Recognition of a toxin-antitoxin protein by an antibody Fv

The target is a protein from Methanosarcinales annotated as the cytotoxic translational repressor of a toxin-antitoxin stability system. The site spans a helical surface rich in lysine and arginine and the edge of an adjoining strand.

Target sequence: MSYDVLIERNAIREIKKFPKHDIQRIKETLKKLPDFPTGLDVKKLAGTRNIYRVRAGDYRILVELEINTLKVFSVIHRKQAYK

Starting Fv: VH: EVQLVESGGGLIQPGGSLRLSCVVSGFTSDLDDMSWIRQAPGKGLEWVSVIILGTIKYYADSVKGRFTISRDSSQNTLYLQMNSLRAEDTAVYYCARDDDYFDAWGQGTLVTVSS VL: DIQMTQSPSPLSASVGDRVTITCQASQDISNLLNWYQQKPGKAPKLLIHDADSLQAGVPSRFSGSGSGTDFTFTISSLQPEDIATYYCQQDWYSRGTFGGGTKVEIK

Computed backbone of the complex, before any changes:
């Protein structure tokens, strides 16, 4: 089963601010999202119905899982996660 | 300063195929964030397709499965492969840089799909 | 998809008038709304991004406001060169959809 991946504009804007090496790692992880959760380091966020984080090196890609859609709404550095 | 030049439009019969090109100049050859937008004669603007971060591709529902966006960074060129063309695909097709918003547009190329 | 409803659809005004165009989104899009101007036979031109940020080189008589679902575009004093069609565009998912456009004409 393959998901339709939607990325919020604000998540794209945050990705572009990261160092170029980190952006490349994030891009590689984003390419795998249609096959979520296969081949990904995934955890469900406690206290949520459908929010997951996907690891991309030192970064966390936050997604909302819907029936046919995976919505990327944030990408954050692990030190800033859960502020 | 960015310049975008579309080409490849023309008259084609329904069911036919065309490939549009958009040559980008005036900045580094980063084609990571680019869109195609179309406008039927006398109608409004309709988003068609985007490539994001060089790898992630989206399509409007009206063109999914028929159109393919791609790029060739060595030639600074964005492509739109249009297959199984229909009358409702008749439009001027623009390429645009999609750097958070459409801040640079080409002049457009006309595609007419008619018997 | 996010539907954008733009009004008025056509608009006639006199030189010097204050012109107001509104745009409503079918869901909350924060401030991720852009305004474009298109003159006949030309490609669209970005005027305002992120609801209220004026693009460089765009005259200060153009302005935008709003957030959430309701957005406003204003020309404080209409000039003859402002005859064009104006489009709003949402950019929430980087799959931007456009409003239907507002053609502005001089009376």
């Amino acid at each position: 089963m393959s998901y339709d991946v939607l990325i919020e504009r604000n998540a794209i804007r945050e990705i572009k601010k990261f160092p170029k090496h980190d952006i490349q790692r994030i891009k590689e992880t984003l390419k795998k999202l249609p096959d979520f959760p296969t081949g990904l380091d995934v955890k469900k966020l406690a206290g949520t119905r459908n929010i997951y984080r996907v690891r991309a090196g030192d970064y966390r890609i936050l997604v909302e899982l819907e029936i046919n859609t995976l919505k990327v709404f944030s990408v954050i550095h692990r030190k800033q996660a859960y502020k | 300063e960015v310049q975008l030049v579309e080409s490849g439009g023309g008259l084609i019969q329904p069911g036919g195929s065309l490939r549009l090109s958009c040559v980008v100049s005036g900045f580094t050859s980063d084609l990571d964030d680019m869109s195609w937008i179309r406008q039927a004669p006398g109608k409004g603007l309709e988003w068609v397709s985007v490539i994001i971060l060089g790898t992630i591709k989206y399509y409007a529902d009206s063109v999914k499965g028929r159109f393919t966006i791609s790029r060739d960074s060595s030639q600074n060129t964005l492509y739109l492969q249009m297959n199984s063309l229909r009358a409702e695909d008749t439009a001027v097709y623009y390429c645009a840089r999609d750097d958070d918003y459409f801040d640079a547009w080409g002049q457009g190329t006309l595609v007419t799909v008619s018997s | 998809d996010i539907q954008m409803t733009q009004s008025p659809s056509p608009l006639s005004a006199s030189v010097g008038d204050r012109v107001t165009i509104t745009c409503q989104a079918s869901q909350d899009i924060s401030n991720l709304l852009n305004w474009y101007q298109q003159k006949p036979g030309k490609a669209p031109k970005l005027l305002i991004h992120d609801a209220d940020s004026l693009q460089a080189g765009v005259p200060s008589r153009f302005s935008g406001s709003g957030s959430g679902t309701d957005f406003t575009f204003t020309i404080s004093s209409l000039q003859p060169e402002d005859i064009a069609t104006y489009y709003c565009q949402q950019d929430w998912y980087s799959r931007g959809t456009f409003g239907g456009g507002t053609k502005v004409e001089i009376k």

All structures here are computed, and each change in binding is a prediction that has not been checked by measurement. Antibody residues carry the prefix HC or LC, for heavy or light chain, and are numbered sequentially along each chain. Residues without a prefix belong to the target.

In the starting model, antibody aspartates form salt bridges with Arg9, Arg13, Lys16 and Lys27. CDR-H2 covers the hydrophobic residues Ile7, Ile12, Ile15 and Leu30, while CDR-L3 lies along the stretch from Leu6 to Arg9. Each mutant is compared with the baseline, the best design so far, beginning with this Fv.

HC L53I is predicted to destabilize the complex. Like leucine, the isoleucine rests against Ile15 and Lys27 and makes a backbone hydrogen bond to Lys27, so the contacts do not explain the loss. Branching closer to the main chain may fit this part of CDR-H2 less well. Leucine stays.

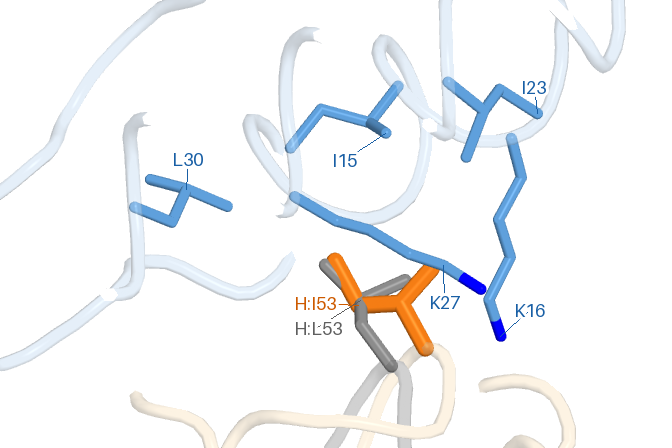
HC L53I near Ile15, Lys16 and Lys27, with the old side chain in gray, the new one in orange and target residues in blue. In every panel, a dashed line is a polar contact in that particular model; the text follows the consensus of the predictions, so the two can differ.

LC D50W ranks about level with the baseline. This CDR-L2 position exchanges a salt bridge with Arg13 for packing against the same residue, and LC Asp91 takes up a salt bridge with it. HC Leu31 gains contact with Ile23, while some heavy-chain contacts with Ile7 and Lys27 lapse. The gains and losses seem to cancel, and the mutation is not kept.

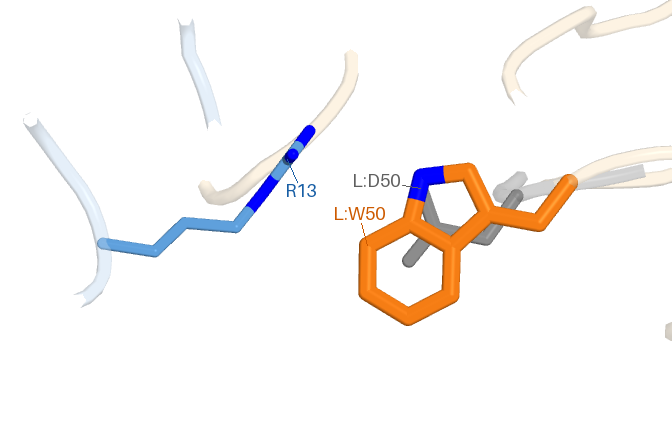
LC D50W beside Arg13 of the target.

HC T55S + LC G96S comes out ahead in the prediction. HC Thr55 in CDR-H2 only leans on Lys31, whereas the serine hydrogen-bonds to it, a suitable role for a small hydroxyl group beside a lysine. LC position 96 has no lasting target contact in either form. Elsewhere, LC Tyr93 gains a hydrogen bond to Lys71, although the salt bridges from HC Asp32 to Lys27 and LC Arg95 to Asp4 disappear, as does the hydrogen bond from HC Tyr58 to Ile7. Neither mutation can be credited alone, and both enter the baseline.

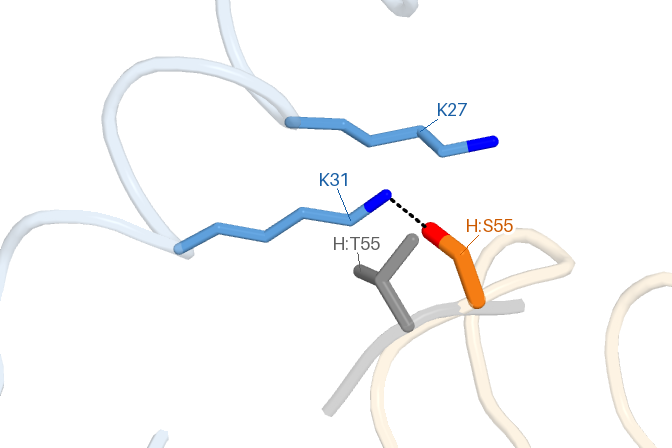
HC T55S with target residues Lys27 and Lys31.

With HC L53Y, predicted affinity falls sharply. The baseline leucine nestles among Ile15, Lys16 and Lys27, where the hydrocarbon stems of the lysines can serve as a nonpolar surface. The mutant cannot be placed reliably on the target, so its contacts are unknown. A rigid aromatic ring is probably a poor match for this space, and the mutation is dropped.

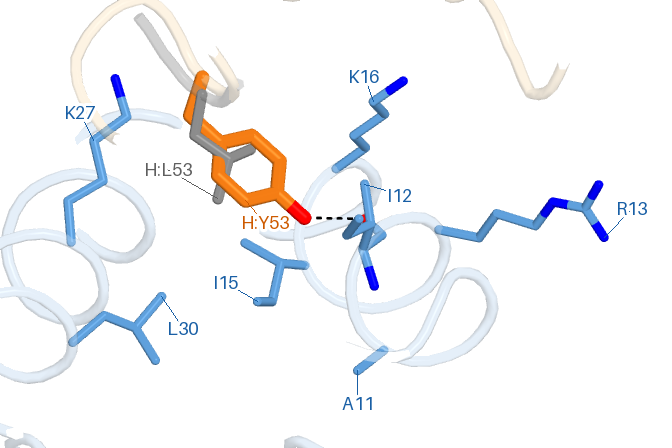
HC L53Y amid target residues including Ile12, Ile15, Lys16 and Lys27.

HC I52T ranks far worse and is discarded. The isoleucine, also in CDR-H2, makes hydrophobic contact with Ile12, and with threonine the model finds no dependable binding arrangement. A shorter, more polar side chain would plausibly cover Ile12 less well.

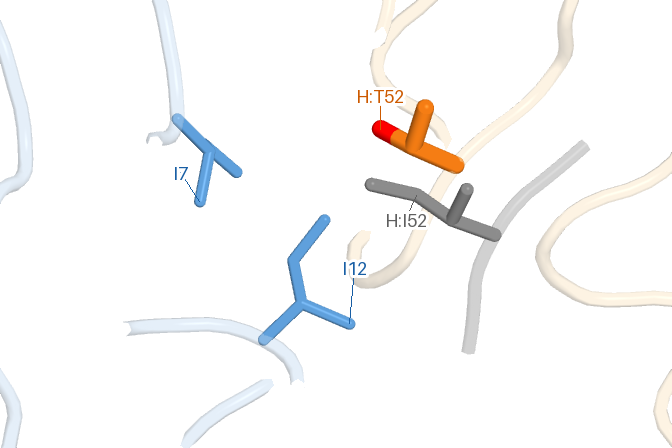
HC I52T next to Ile7 and Ile12 of the target.

HC L53R + HC G54L is predicted to be severely damaging. It puts a charge in place of the leucine lying against Ile15 and adds bulk where glycine only grazes Lys27. No trustworthy complex results. Repulsion from Lys16 and Lys27 is one possible cause and loss of glycine's backbone freedom another. The baseline stands.

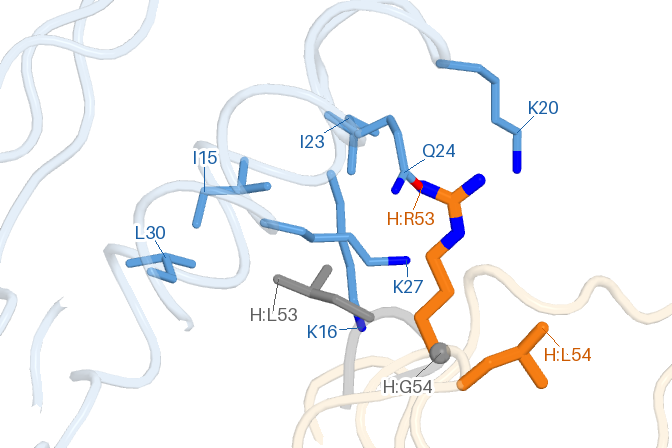
HC L53R + HC G54L, with the mutant laid onto the earlier design's pose, near Ile15, Lys16, Ile23 and Lys27.

HC L53E + LC S94V comes out far behind in the prediction. Besides the leucine's packing, it removes the hydroxyl of LC Ser94, a CDR-L3 residue that hydrogen-bonds to the Ile7 backbone through both its main chain and its side chain. The mutant's placement is too uncertain to interpret. Glutamate might seem suited to the nearby lysines, but it would offer Ile15 little nonpolar surface. This mutant alone cannot apportion the loss, and it is set aside.

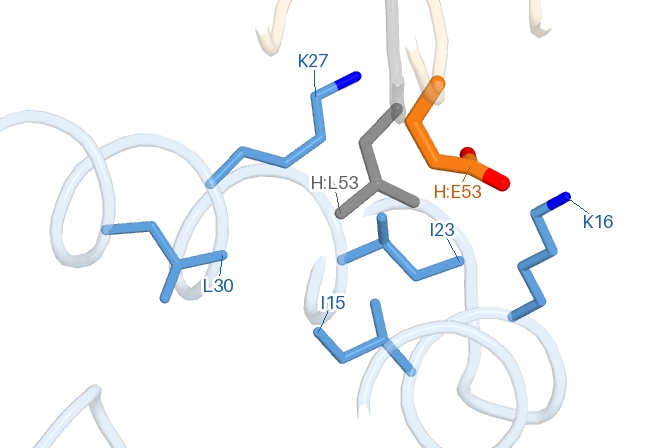
HC L53E with Ile15, Lys16 and Lys27 among the surrounding target residues.

HC Y58W + LC S94F ranks worse. The tryptophan in CDR-H2 preserves tyrosine's packing and hydrogen bond at Val5 and also reaches Ile7. The phenylalanine keeps the main-chain bond to Ile7 but trades serine's side-chain bond for contact with Arg9 and Ile12. LC Tyr93 loses its bond to Lys71, while LC Arg95 regains Asp4. Added contact thus brings no predicted benefit, perhaps because the larger rings crowd the strand edge. Neither mutation is retained.

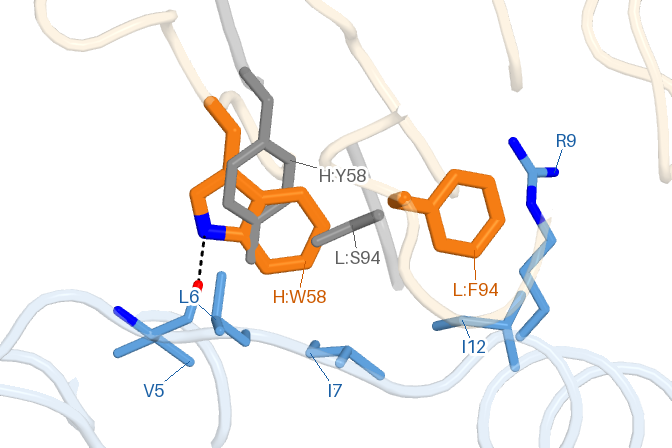
HC Y58W + LC S94F alongside Val5, Leu6, Ile7, Arg9 and Ile12.

LC Y93E is predicted to destabilize the complex greatly. The CDR-L3 tyrosine spreads over Leu6, Glu8 and Lys71 and hydrogen-bonds to that lysine, whereas the glutamate mutant yields no credible binding geometry. Although a carboxylate could pair with Lys71, it likely sacrifices the ring's broad packing and brings negative charge close to Glu8. Tyrosine remains.

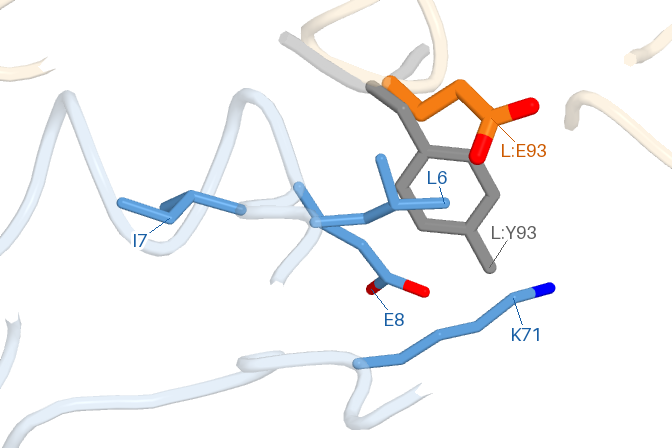
LC Y93E facing Leu6, Ile7, Glu8 and Lys71.

With LC L32R, predicted affinity rises. The CDR-L1 leucine makes only glancing contact with Arg9 and Arg13, and the arginine places a positive charge near both. The salt bridge from LC Asp91 to Arg9 is lost, along with the hydrogen bond from LC Tyr93 to Lys71. These changes would ordinarily be unfavorable and do not explain the result. The mutant becomes the baseline.

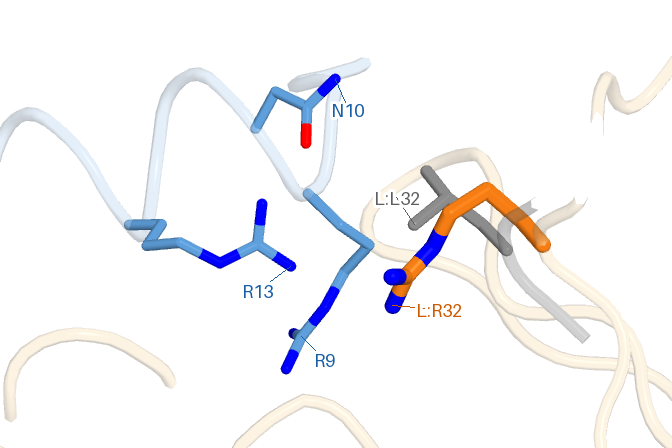
LC L32R near Arg9, Asn10 and Arg13 of the target.

LC W92F + LC S94V is predicted to stabilize the complex. Phenylalanine maintains tryptophan's contact with Glu8 and its main-chain hydrogen bond with Arg9. Valine gives up the serine hydroxyl but keeps the main-chain bond with Ile7, fits against Ile7 and Arg9, and adds a backbone hydrogen bond to Arg9. HC Tyr58 now touches Ile7, and LC Arg95 leaves Leu6. A compact nonpolar group appears to suit this stretch, though either mutation may contribute. Both are carried forward. Since valine is accommodated here, HC L53E is the likelier cause of the loss in HC L53E + LC S94V.

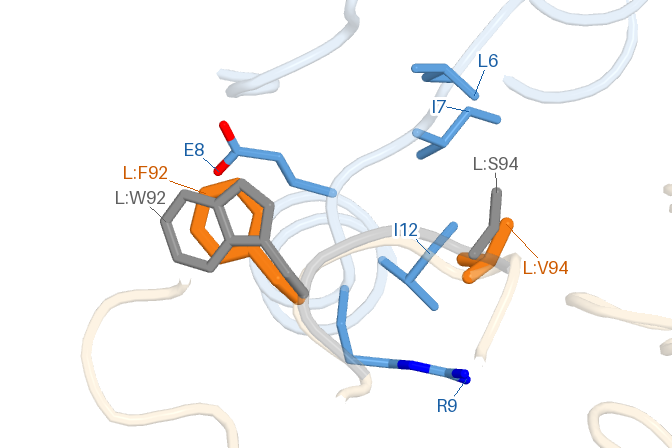
LC W92F + LC S94V along Leu6, Ile7, Glu8 and Arg9.

HC L31D + HC G54F comes out behind in the prediction and is not adopted. Neither original residue holds a persistent target contact in this baseline. The aspartate in CDR-H1 merely brushes Lys16 and Lys20, forming no salt bridge, and the phenylalanine scarcely reaches Lys27. Such marginal contacts do not account for the loss, which may instead arise from altered loop shape.

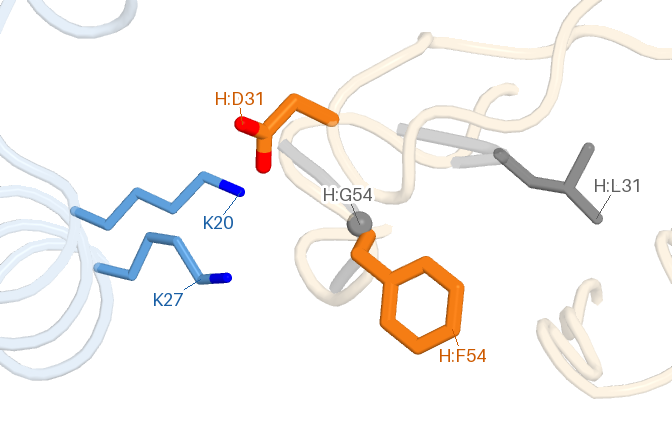
HC L31D + HC G54F, with the old binder laid onto the new pose, near Lys20 and Lys27.

HC Y58F is predicted to be tolerated, with essentially no change in rank. Removing the hydroxyl eliminates the hydrogen bond to the Val5 backbone and the packing with Val5, but the ring still meets Ile7. This suggests that the hydrogen bond has little net value. The baseline keeps tyrosine.

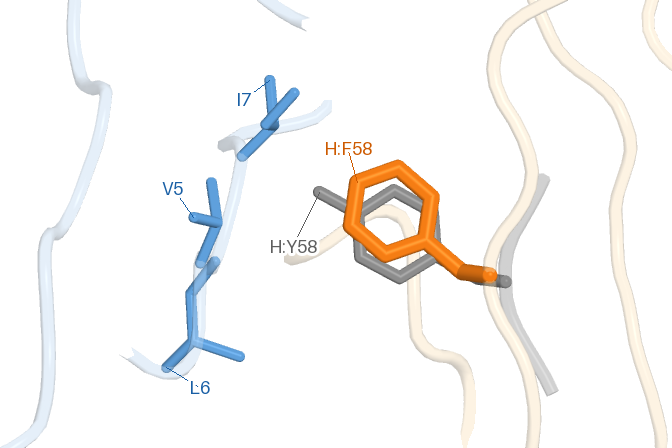
HC Y58F beside Val5, Leu6 and Ile7.

HC I56W + LC V94Y ranks much worse. The tryptophan in CDR-H2 retains isoleucine's contacts with Leu30 and Lys31 and extends to Val5 and Ile7, but leaves Lys27, and neighboring HC Ser55 loses its hydrogen bond to Lys31. The tyrosine reaches Ile12 while giving up valine's packing against Ile7 and its backbone bond to Arg9. New contacts with Arg9 from LC Arg32 and LC Asp91 do not compensate. One or both rings probably disturb a close fit, and the pair is rejected.

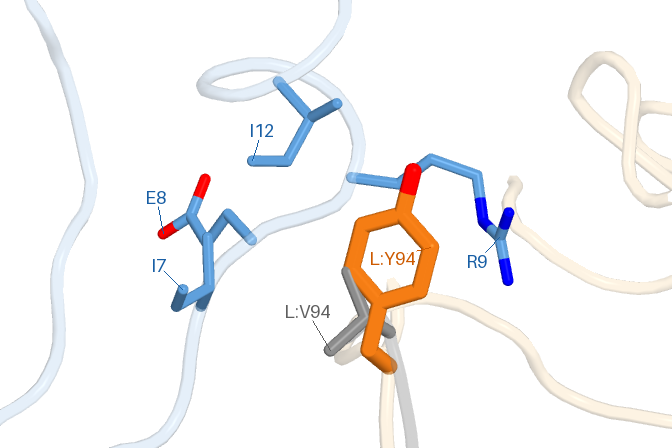
LC V94Y with Ile7, Glu8, Arg9 and Ile12 of the target.

HC D99G leaves predicted affinity about the same. This CDR-H3 aspartate forms a salt bridge with Lys16 in the starting model but only skims it in the current baseline, and glycine makes just a faint contact with Arg9. There appears to be little interaction to lose. The baseline is unchanged.

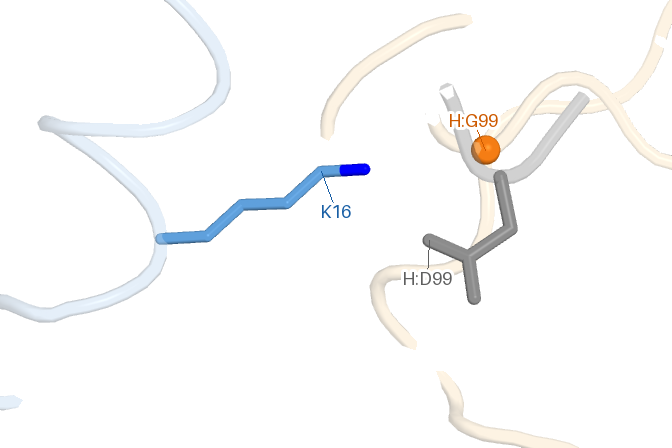
HC D99G near Lys16 of the target.

The best design overall is HC T55S + LC L32R + LC W92F + LC S94V + LC G96S. It ranks far better than the starting Fv, and its interface is predicted with confidence.

Final Fv: VH: EVQLVESGGGLIQPGGSLRLSCVVSGFTSDLDDMSWIRQAPGKGLEWVSVIILGSIKYYADSVKGRFTISRDSSQNTLYLQMNSLRAEDTAVYYCARDDDYFDAWGQGTLVTVSS VL: DIQMTQSPSPLSASVGDRVTITCQASQDISNRLNWYQQKPGKAPKLLIHDADSLQAGVPSRFSGSGSGTDFTFTISSLQPEDIATYYCQQDFYVRSTFGGGTKVEIK

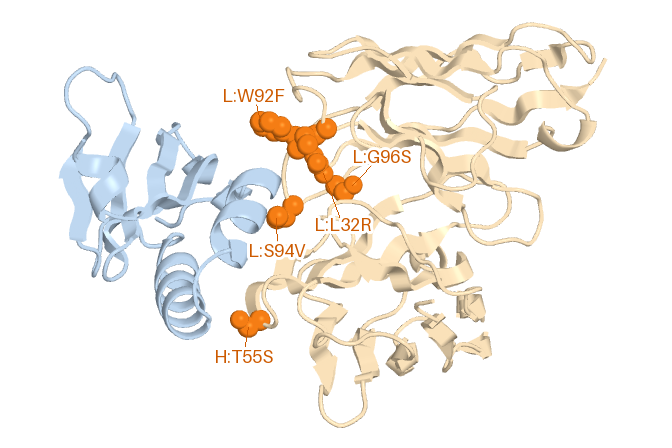
The whole final complex, with the target in pale blue, the antibody in pale orange and side chains that differ from the start as orange spheres.

Against this target, the predictions favor an aliphatic center with polar groups around it. HC Ile52, HC Leu53 and HC Ile56 cover Ile12, Ile15, Leu30 and the adjacent lysines, while HC Ser55 hydrogen-bonds to Lys27 and Lys31. Either tyrosine or phenylalanine serves at HC position 58. CDR-L3 pairs with the backbone of Ile7 and Arg9, and the favored combination has aromatic residues at LC positions 92 and 93 and a compact valine at LC position 94. Carboxylates meet the basic surface, with HC Asp33 at Lys16, HC Asp98 at Arg9, and HC Asp100 and LC Asp50 at Arg13, although LC Asp50 appears replaceable. Arginine is favored at LC position 32 for reasons the contacts leave unclear.

The predictions disfavor replacing HC Leu53, even with its isomer, as well as threonine at HC position 52 and glutamate at LC position 93. Bulky replacements for HC Gly54, tryptophan at HC position 56 or 58, and aromatic rings at LC position 94 also look best avoided, although that evidence comes only from paired mutations.